# Shaping a nanobody against a sigma-70 region 4 protein

The target is an RNA polymerase sigma-70 region 4 domain-containing protein: MTAKERLKELKPLFALMALFEEQRDKDIKLMNAFRNPKLLKGIEEGTAKQLLYLGEKRDKRLAMIATLQDDKQIAVIKARYVEGLSWDEIPDQFGYSRNTVFKLHREALKVLDEQEECHS

The starting nanobody, numbered sequentially along its chain, is: QVQLVESGGGSVQAGGSLRLSCAASGNTSNILGMGWFRQGPGKEREGVASIDTSDGDTYYTDSVKGRFTISQDNAKNTIYLQMNSLKPEDTAMYFCAGFGLLLLSENLPLFRFYWGRGTQVTVSS

Predicted starting complex, target first:
Amino acid sequence: MTAKERLKELKPLFALMALFEEQRDKDIKLMNAFRNPKLLKGIEEGTAKQLLYLGEKRDKRLAMIATLQDDKQIAVIKARYVEGLSWDEIPDQFGYSRNTVFKLHREALKVLDEQEECHS
Amino acid sequence: QVQLVESGGGSVQAGGSLRLSCAASGNTSNILGMGWFRQGPGKEREGVASIDTSDGDTYYTDSVKGRFTISQDNAKNTIYLQMNSLKPEDTAMYFCAGFGLLLLSENLPLFRFYWGRGTQVTVSS
Repeated sequence: MTAKERLKELKPLFALMALFEEQRDKDIKLMNAFRNPKLLKGIEEGTAKQLLYLGEKRDKRLAMIATLQDDKQIAVIKARYVEGLSWDEIPDQFGYSRNTVFKLHREALKVLDEQEECHS
Repeated sequence: QVQLVESGGGSVQAGGSLRLSCAASGNTSNILGMGWFRQGPGKEREGVASIDTSDGDTYYTDSVKGRFTISQDNAKNTIYLQMNSLKPEDTAMYFCAGFGLLLLSENLPLFRFYWGRGTQVTVSS
């Protein structure tokens, strides 16, 4: 699995974790009127286990980004895969040309791919 | 799949009584409890009463304590709501709910609600 493929998993992970948090809050709101502590505890503990599991997967992907040595590469990778900015938005955020952004992105992925081959 | 079917709704004058029933069928082995919710006109759905399937512990919202009683049958597939001293503010669609854990894997539980279609209760002055 390439570095790009692993980084692309961040957006689904963020979305799924947000859905679990939202569902937990809705379930608690519905159950609060009963004041049933066993069911409220079950909701909170079940969601916490799900978020812990997904959070470990998220943290592995985020740790890949932290291995980059070039601050500009880090900024572009975070803007794309963590903040979810489009390829049109990233140049404006940093004052870079579109070509510079694509170059930094390509170079960052090359570094991350080489690191995976060494660690595998 | 869990299926919940309510019955016993209707119209009654203030001070009257009604008894609701909810029968659960399908894969009920993962149901931890059952209960009643209600939704009045222009209001959000709210909890009314619940019963834990395993030990029979009961829980009530404050506005119905002393007036409503939740119970279950011996097979724990049917719950009842005895509603006494009904008030116009009890007018709502009443929904049966089941509360269960879906195990996505041995250590990854997911809490789930199962809902009935509802039965209307109308209390006139």

The site is mostly helical. It includes the target's hydrophobic Phe20, Leu30, Met31, Phe34 and Ile43, its Gln50 and Tyr53, and a polar stretch containing Arg35, Asn36 and Lys38. The binder's CDR2 loop faces Asn36 and Lys38, while CDR3 lies along the helices.

All structures and binding outcomes here come from computation, not measurement. Each mutant changes the best design so far and is compared with it.

## Mutant 1

What happens with Asp52 to Gly, Leu110 to Tyr and Phe113 to His?

Prediction: The mutant ranks lower. The original residues respectively bond to the target's Asn36 and Lys38, touch its Phe20, and cover its Asp27, Leu30 and Met31. The mutant's placement is uncertain, and no single change can be blamed.

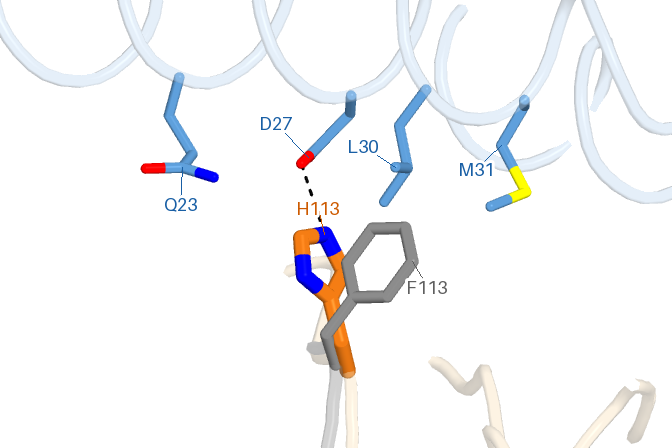
Phe113 to His near target Asp27, Leu30 and Met31, with the old side chain gray, the new one orange and target residues blue. Dashes in these pictures mark polar contacts in a single prediction; a bond that most other predictions lack is treated as absent in the text.

## Mutant 2

How does Asp52 to Trp fare alongside Asn107 to Asp and Pro109 to Trp?

Prediction: Binding is expected to stay about the same. Trp52 cannot keep the salt bridge to target Lys38, and the other changes fall beside target Lys49. Without a reliable pose, any compensation remains unexplained.

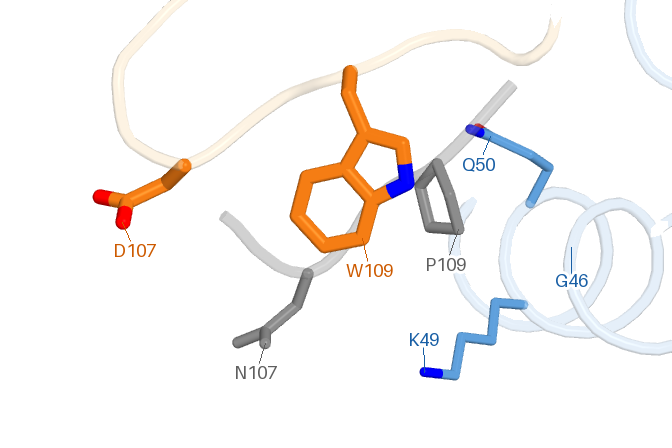
Pro109 to Trp and Asn107 to Asp near target Lys49 and Gln50, with the mutant laid onto the earlier pose.

## Mutant 3

What does Asp52 to Asn do alone?

Prediction: It is predicted to weaken binding. Asp52 hydrogen-bonds to target Asn36 and pairs with target Lys38. Asn has a similar shape but no charge, suggesting that the charge helps. The pose is uncertain, however, and mutant 2 tolerates losing that charge amid other changes.

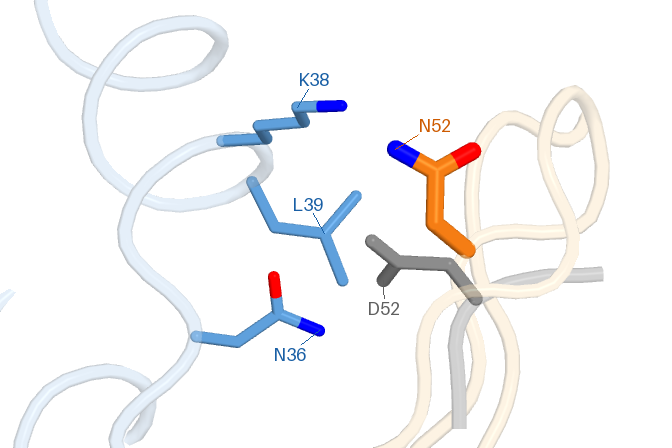
Asp52 to Asn near target Asn36, Lys38 and Leu39.

## Mutant 4

What about Asp57 to Gln?

Prediction: The ranking is essentially unchanged. Gln57 makes no lasting contact, and target Lys38 loses its salt bridges to binder positions 57 and 52. A new hydrogen bond from binder Ser54 to that lysine may compensate.

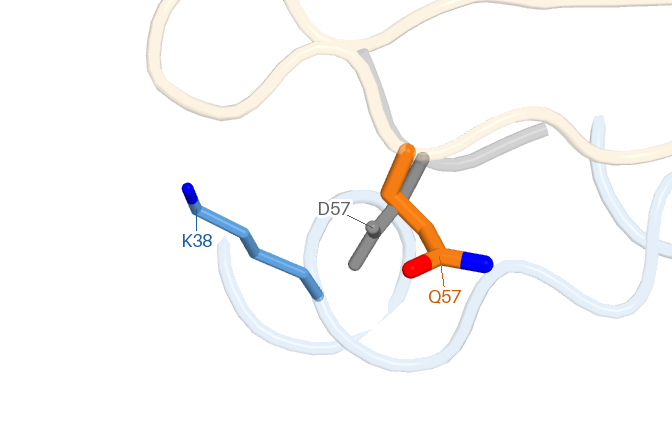
Asp57 to Gln beside target Lys38.

## Mutant 5

What follows from Leu32 to Phe, Ser50 to Thr, Phe111 to His and Phe113 to Asp?

Prediction: The set is expected to hurt. Leu32 grazes target Leu39, Ser50 meets target Phe34, and both phenylalanines lie against target Asp27 and hydrophobic neighbors. Polar replacements may suit that surface poorly, especially an acid near Asp27, but no dependable pose confirms this.

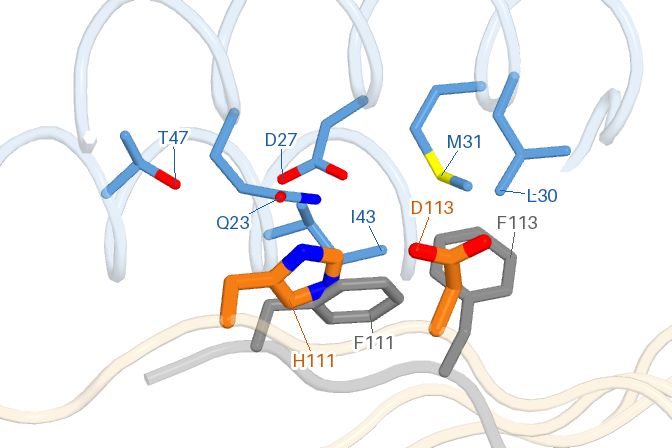
Phe111 to His and Phe113 to Asp near target Asp27, Leu30, Met31 and Ile43.

## Mutant 6

How do Asp52 to Gly, Asp55 to Gln and Tyr59 to Leu perform together?

Prediction: This mutant is predicted to bind worse. It removes acids that pair with target Lys38 and a ring resting on target Phe34, Asn36 and Pro37. Either loss could matter, and the new arrangement is unresolved.

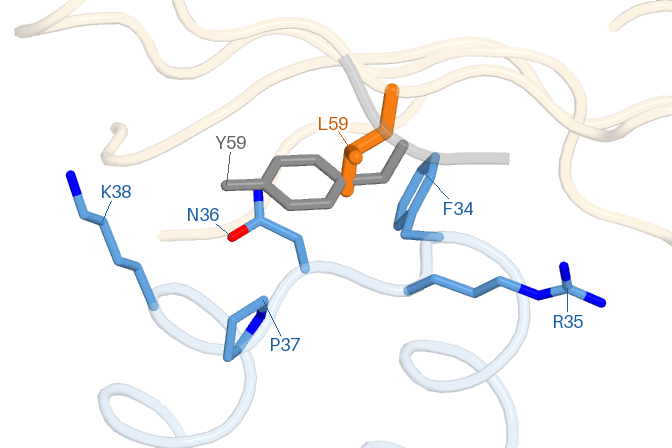
Tyr59 to Leu near target Phe34, Asn36 and Pro37.

## Mutant 7

What if Tyr59 to Leu comes with Leu110 to Met?

Prediction: The pair is expected to reduce affinity. Both replacements are hydrophobic, so the shape of Tyr59 against target Pro37, or of Leu110 against target Phe20, may matter. The pose is too uncertain to say which.

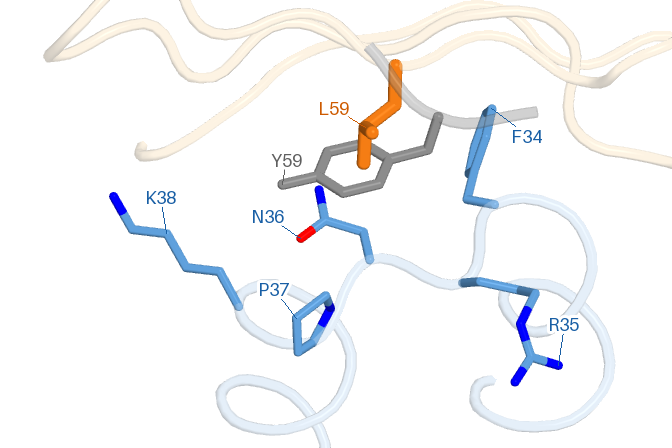
Tyr59 to Leu beside target Phe34, Arg35, Asn36 and Pro37.

## Mutant 8

What is the effect of Leu32 to Val with Asp55 to Tyr?

Prediction: These changes are expected to hurt. Val shortens a side chain that only just reaches target Leu39, while Tyr replaces a partner of target Lys38 with a bulky neutral ring. No trustworthy pose separates their effects.

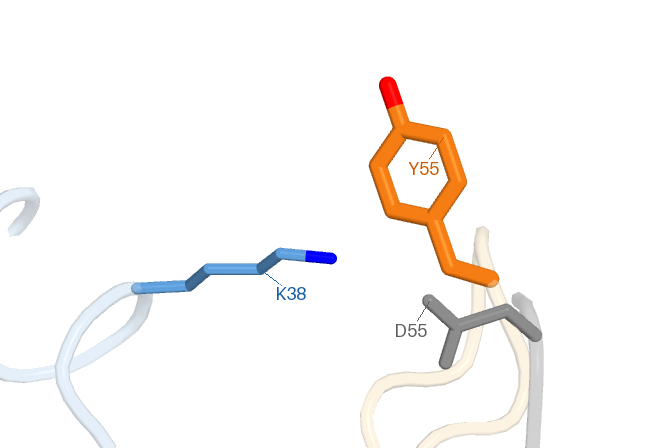
Asp55 to Tyr beside target Lys38.

## Mutant 9

How does Pro109 to Val fare?

Prediction: It is predicted to strengthen binding, and Val109 is carried forward. Valine keeps the backbone hydrogen bond to target Gln50 but loses proline's contact with target Lys49. Binder Leu108 gains packing against target Phe20 and Leu54, and binder Phe111 against target Gly42.

Removing proline's backbone constraint may let CDR3 settle better, although other substitutions here need not do the same. The gain comes despite lost hydrogen bonds from binder Asp52 and Leu108.

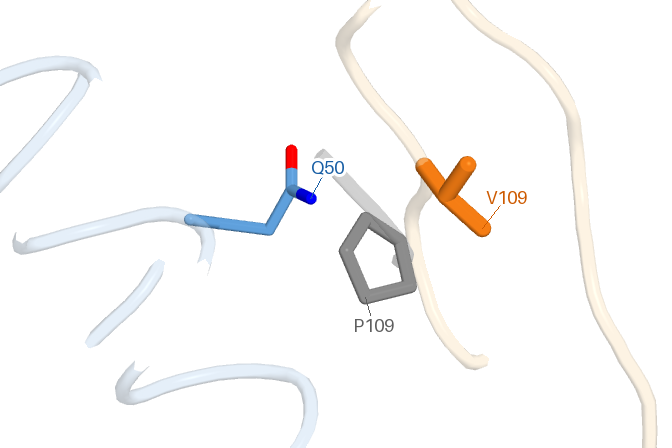
Pro109 to Val near target Gln50, with the old binder laid onto the new pose.

## Mutant 10

What comes of Asn30 to Gly, Ser54 to Gly, Leu102 to Arg and Val109 to Leu?

Prediction: The combination ranks lower. Asn30 and Leu102 have no stable target contacts, Ser54 brushes target Lys38, and Val109 bonds to target Gln50 through its backbone. Added glycines could loosen the loops, but the uncertain pose leaves the cause open.

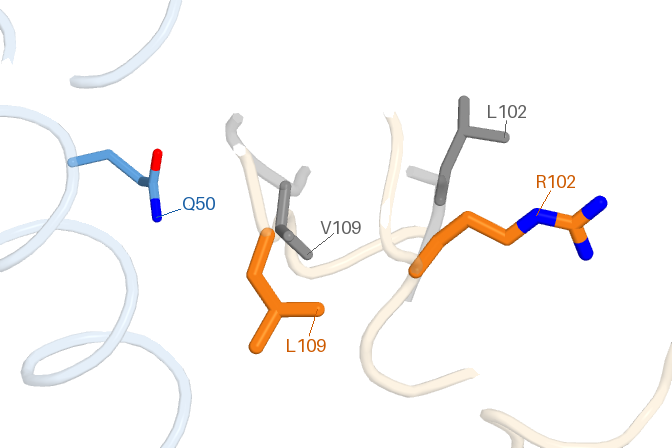
Val109 to Leu and Leu102 to Arg, shown with target Gln50.

## Mutant 11

What happens with Asn107 to Arg and Val109 to Phe?

Prediction: The pair is expected to enhance affinity, and both changes are kept. Arg107 rests on target Tyr53, as Asn did. Phe109 retains the backbone bond to target Gln50 and also packs against it. That added surface may outweigh packing lost by binder Phe37, Phe111 and Phe113, though neither change is tested alone.

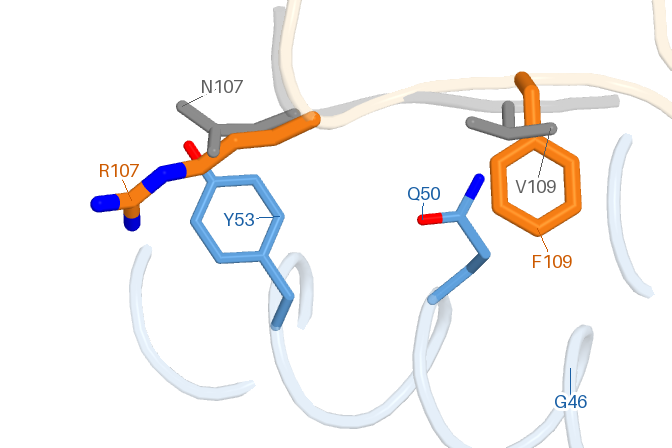
Val109 to Phe and Asn107 to Arg near target Gly46, Gln50 and Tyr53.

## Mutant 12

What does Arg112 to Ala do?

Prediction: Little difference in binding is expected, so Arg112 stays. Neither side chain holds a steady target contact. Binder Leu110 newly touches target Gln23, without evident benefit.

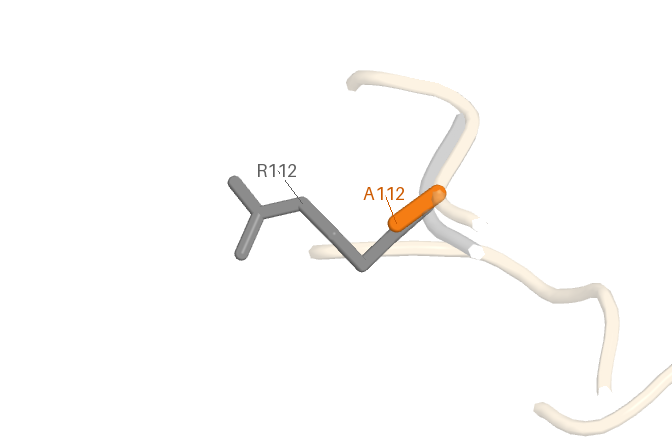
Arg112 to Ala, with no target residue close enough to draw.

## Mutant 13

How do Asp55 to Ser, Leu103 to Pro and Arg107 to Thr fare?

Prediction: The mutant ranks about level and is set aside. Ser55 gives up the salt bridge to target Lys38, Thr107 only skims target Tyr53, and position 103 stays out of contact. New packing of binder Phe99 on target Asp27 may offset the losses.

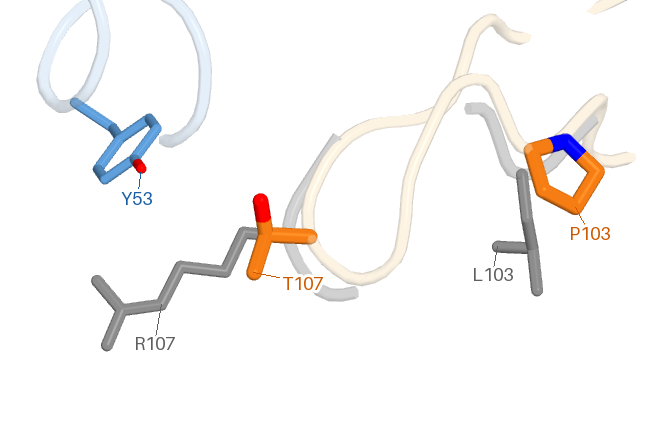
Arg107 to Thr and Leu103 to Pro, shown with target Tyr53.

## Mutant 14

What results from Gly33 to Ala, Thr53 to Ser, Leu101 to Arg and Leu102 to Arg?

Prediction: This mutant is predicted to bind better and becomes the best design so far. Binder position 33 still just grazes target Leu39, and the others make no lasting contact. The effect may be indirect, since binder Leu108 gains packing on target Gln50 and binder Leu110 on target Gln23.

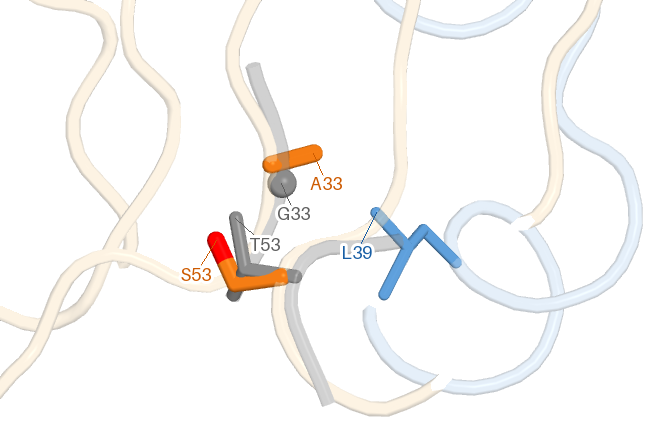
Gly33 to Ala and Thr53 to Ser, shown with target Leu39.

## Mutant 15

What about Asp57 to Glu, Leu103 to Pro and Arg112 to Ala?

Prediction: Together they are expected to help, and all are retained. The longer Glu57 preserves the salt bridge to target Lys38. Pro103 remains out of contact, and position 112 shifts from brushing target Gln23 to brushing target Asp27. Binder Phe99 gains packing on that Asp27, and binder Leu110 on target Leu19.

Pro103 and Ala112 each appear earlier without a gain, but the different background prevents crediting Glu57 alone.

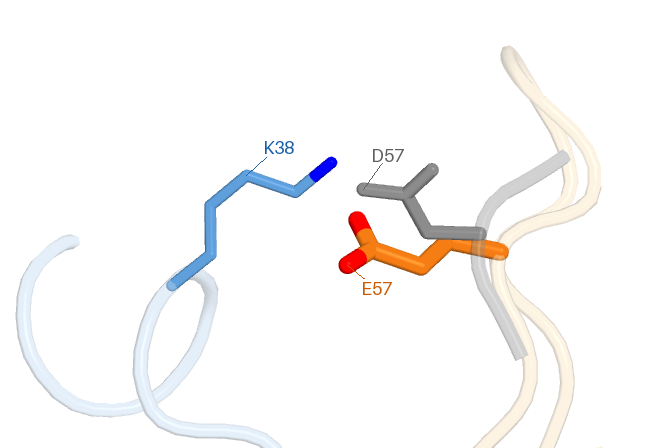
Asp57 to Glu beside target Lys38.

## Mutant 16

What follows from Asp52 to Glu, Asp55 to Arg and Leu108 to Ser?

Prediction: The mutant is predicted to bind far worse. Glu52 loses the bonds to target Asn36 and Lys38 despite keeping its charge, and Arg55 puts a positive charge beside that lysine. Small, polar Ser108 gives up leucine's packing on target Phe20, Tyr53 and Leu54. Binder Asp62 also loses its salt bridge to target Arg35. Any of these could contribute.

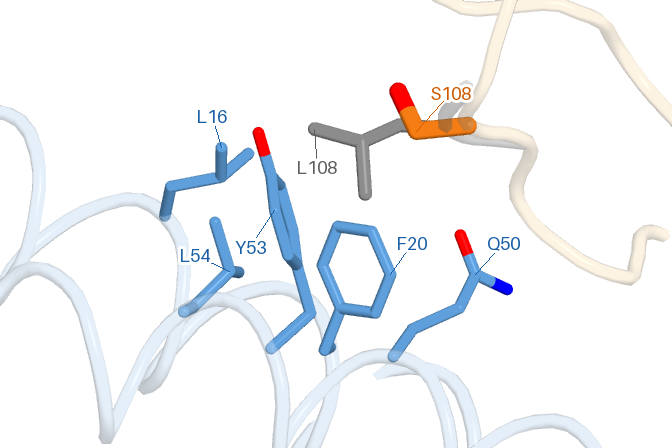
Leu108 to Ser near target Phe20, Gln50, Tyr53 and Leu54.

## Mutant 17

How does Arg107 to Pro perform with Ala112 to Gln?

Prediction: The pair ranks much lower. Pro107 leaves target Tyr53, and Gln112 has no stable contact. Despite some new contacts elsewhere, binder Glu57, Phe99 and Leu104 lose their respective holds on target Lys38, Asp27 and Phe20. Because Thr107 is tolerated in mutant 13, proline distorting the loop seems a likelier cause than losing arginine.

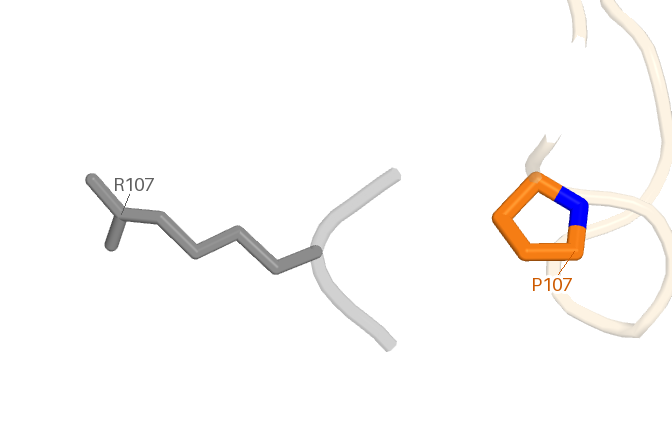
Arg107 to Pro, with the old binder laid onto the new pose and no target residue close enough to draw.

## Mutant 18

What is the effect of Leu108 to Ile with Phe113 to Leu?

Prediction: These changes are expected to reduce affinity sharply. Ile108 keeps most of leucine's partners, trading target Gln50 for Leu16. Leu113 retains target Leu30 but loses Asp27, Met31 and Phe34. The missing ring is a plausible cause, although it is not isolated and binder Asp52, Leu104 and Leu110 also lose contacts.

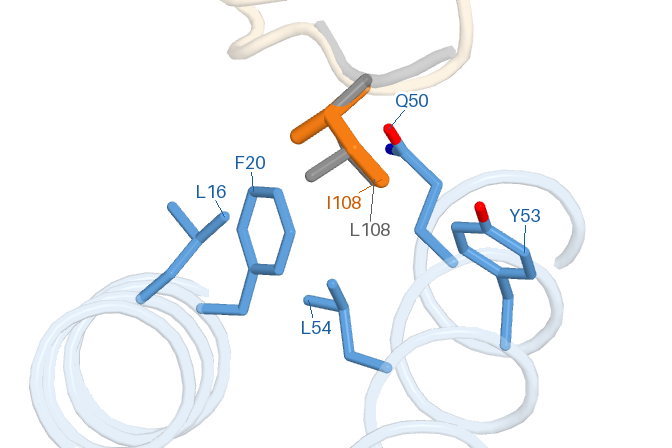
Leu108 to Ile near target Leu16, Phe20, Gln50, Tyr53 and Leu54.

## The resulting design

Mutant 15 is the best overall. It is predicted to bind far better than the starting nanobody, with moderate confidence in its modelled interface.

Its sequence is: QVQLVESGGGSVQAGGSLRLSCAASGNTSNILAMGWFRQGPGKEREGVASIDSSDGETYYTDSVKGRFTISQDNAKNTIYLQMNSLKPEDTAMYFCAGFGRRPLSERLFLFAFYWGRGTQVTVSS

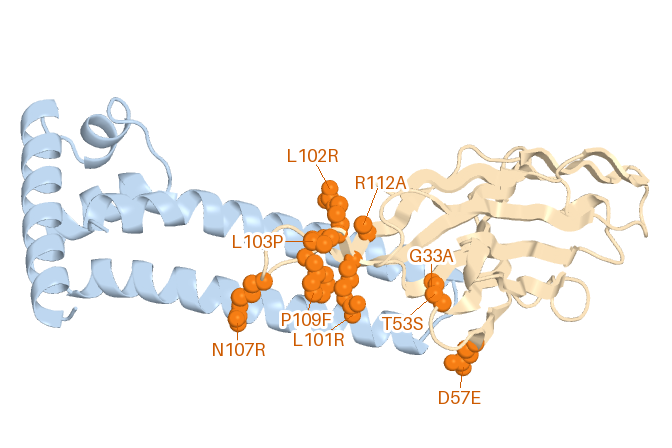
The final complex, with the target pale blue, the binder pale orange and side chains that differ from the start as orange spheres.

## What this target wants

The predictions favor hydrophobic coverage of the helices by CDR3. Binder Leu108 and Leu110 meet target Phe20, Phe111 covers target Ile43, and Phe113 spans target Leu30, Met31 and Phe34. At binder position 109, Val is favored over Pro, and Phe does better still when paired with Arg107. Both keep a backbone bond to target Gln50.

In CDR2, the predictions favor acids around target Lys38, particularly the short Asp52, with more latitude at positions 55 and 57. They also favor keeping binder Tyr59 against target Asn36 and Pro37.

They disfavor Asn52 and, on evidence from combined changes only, a positive charge at 55, proline at 107, a small polar residue at 108 and smaller or polar replacements for Phe111 and Phe113.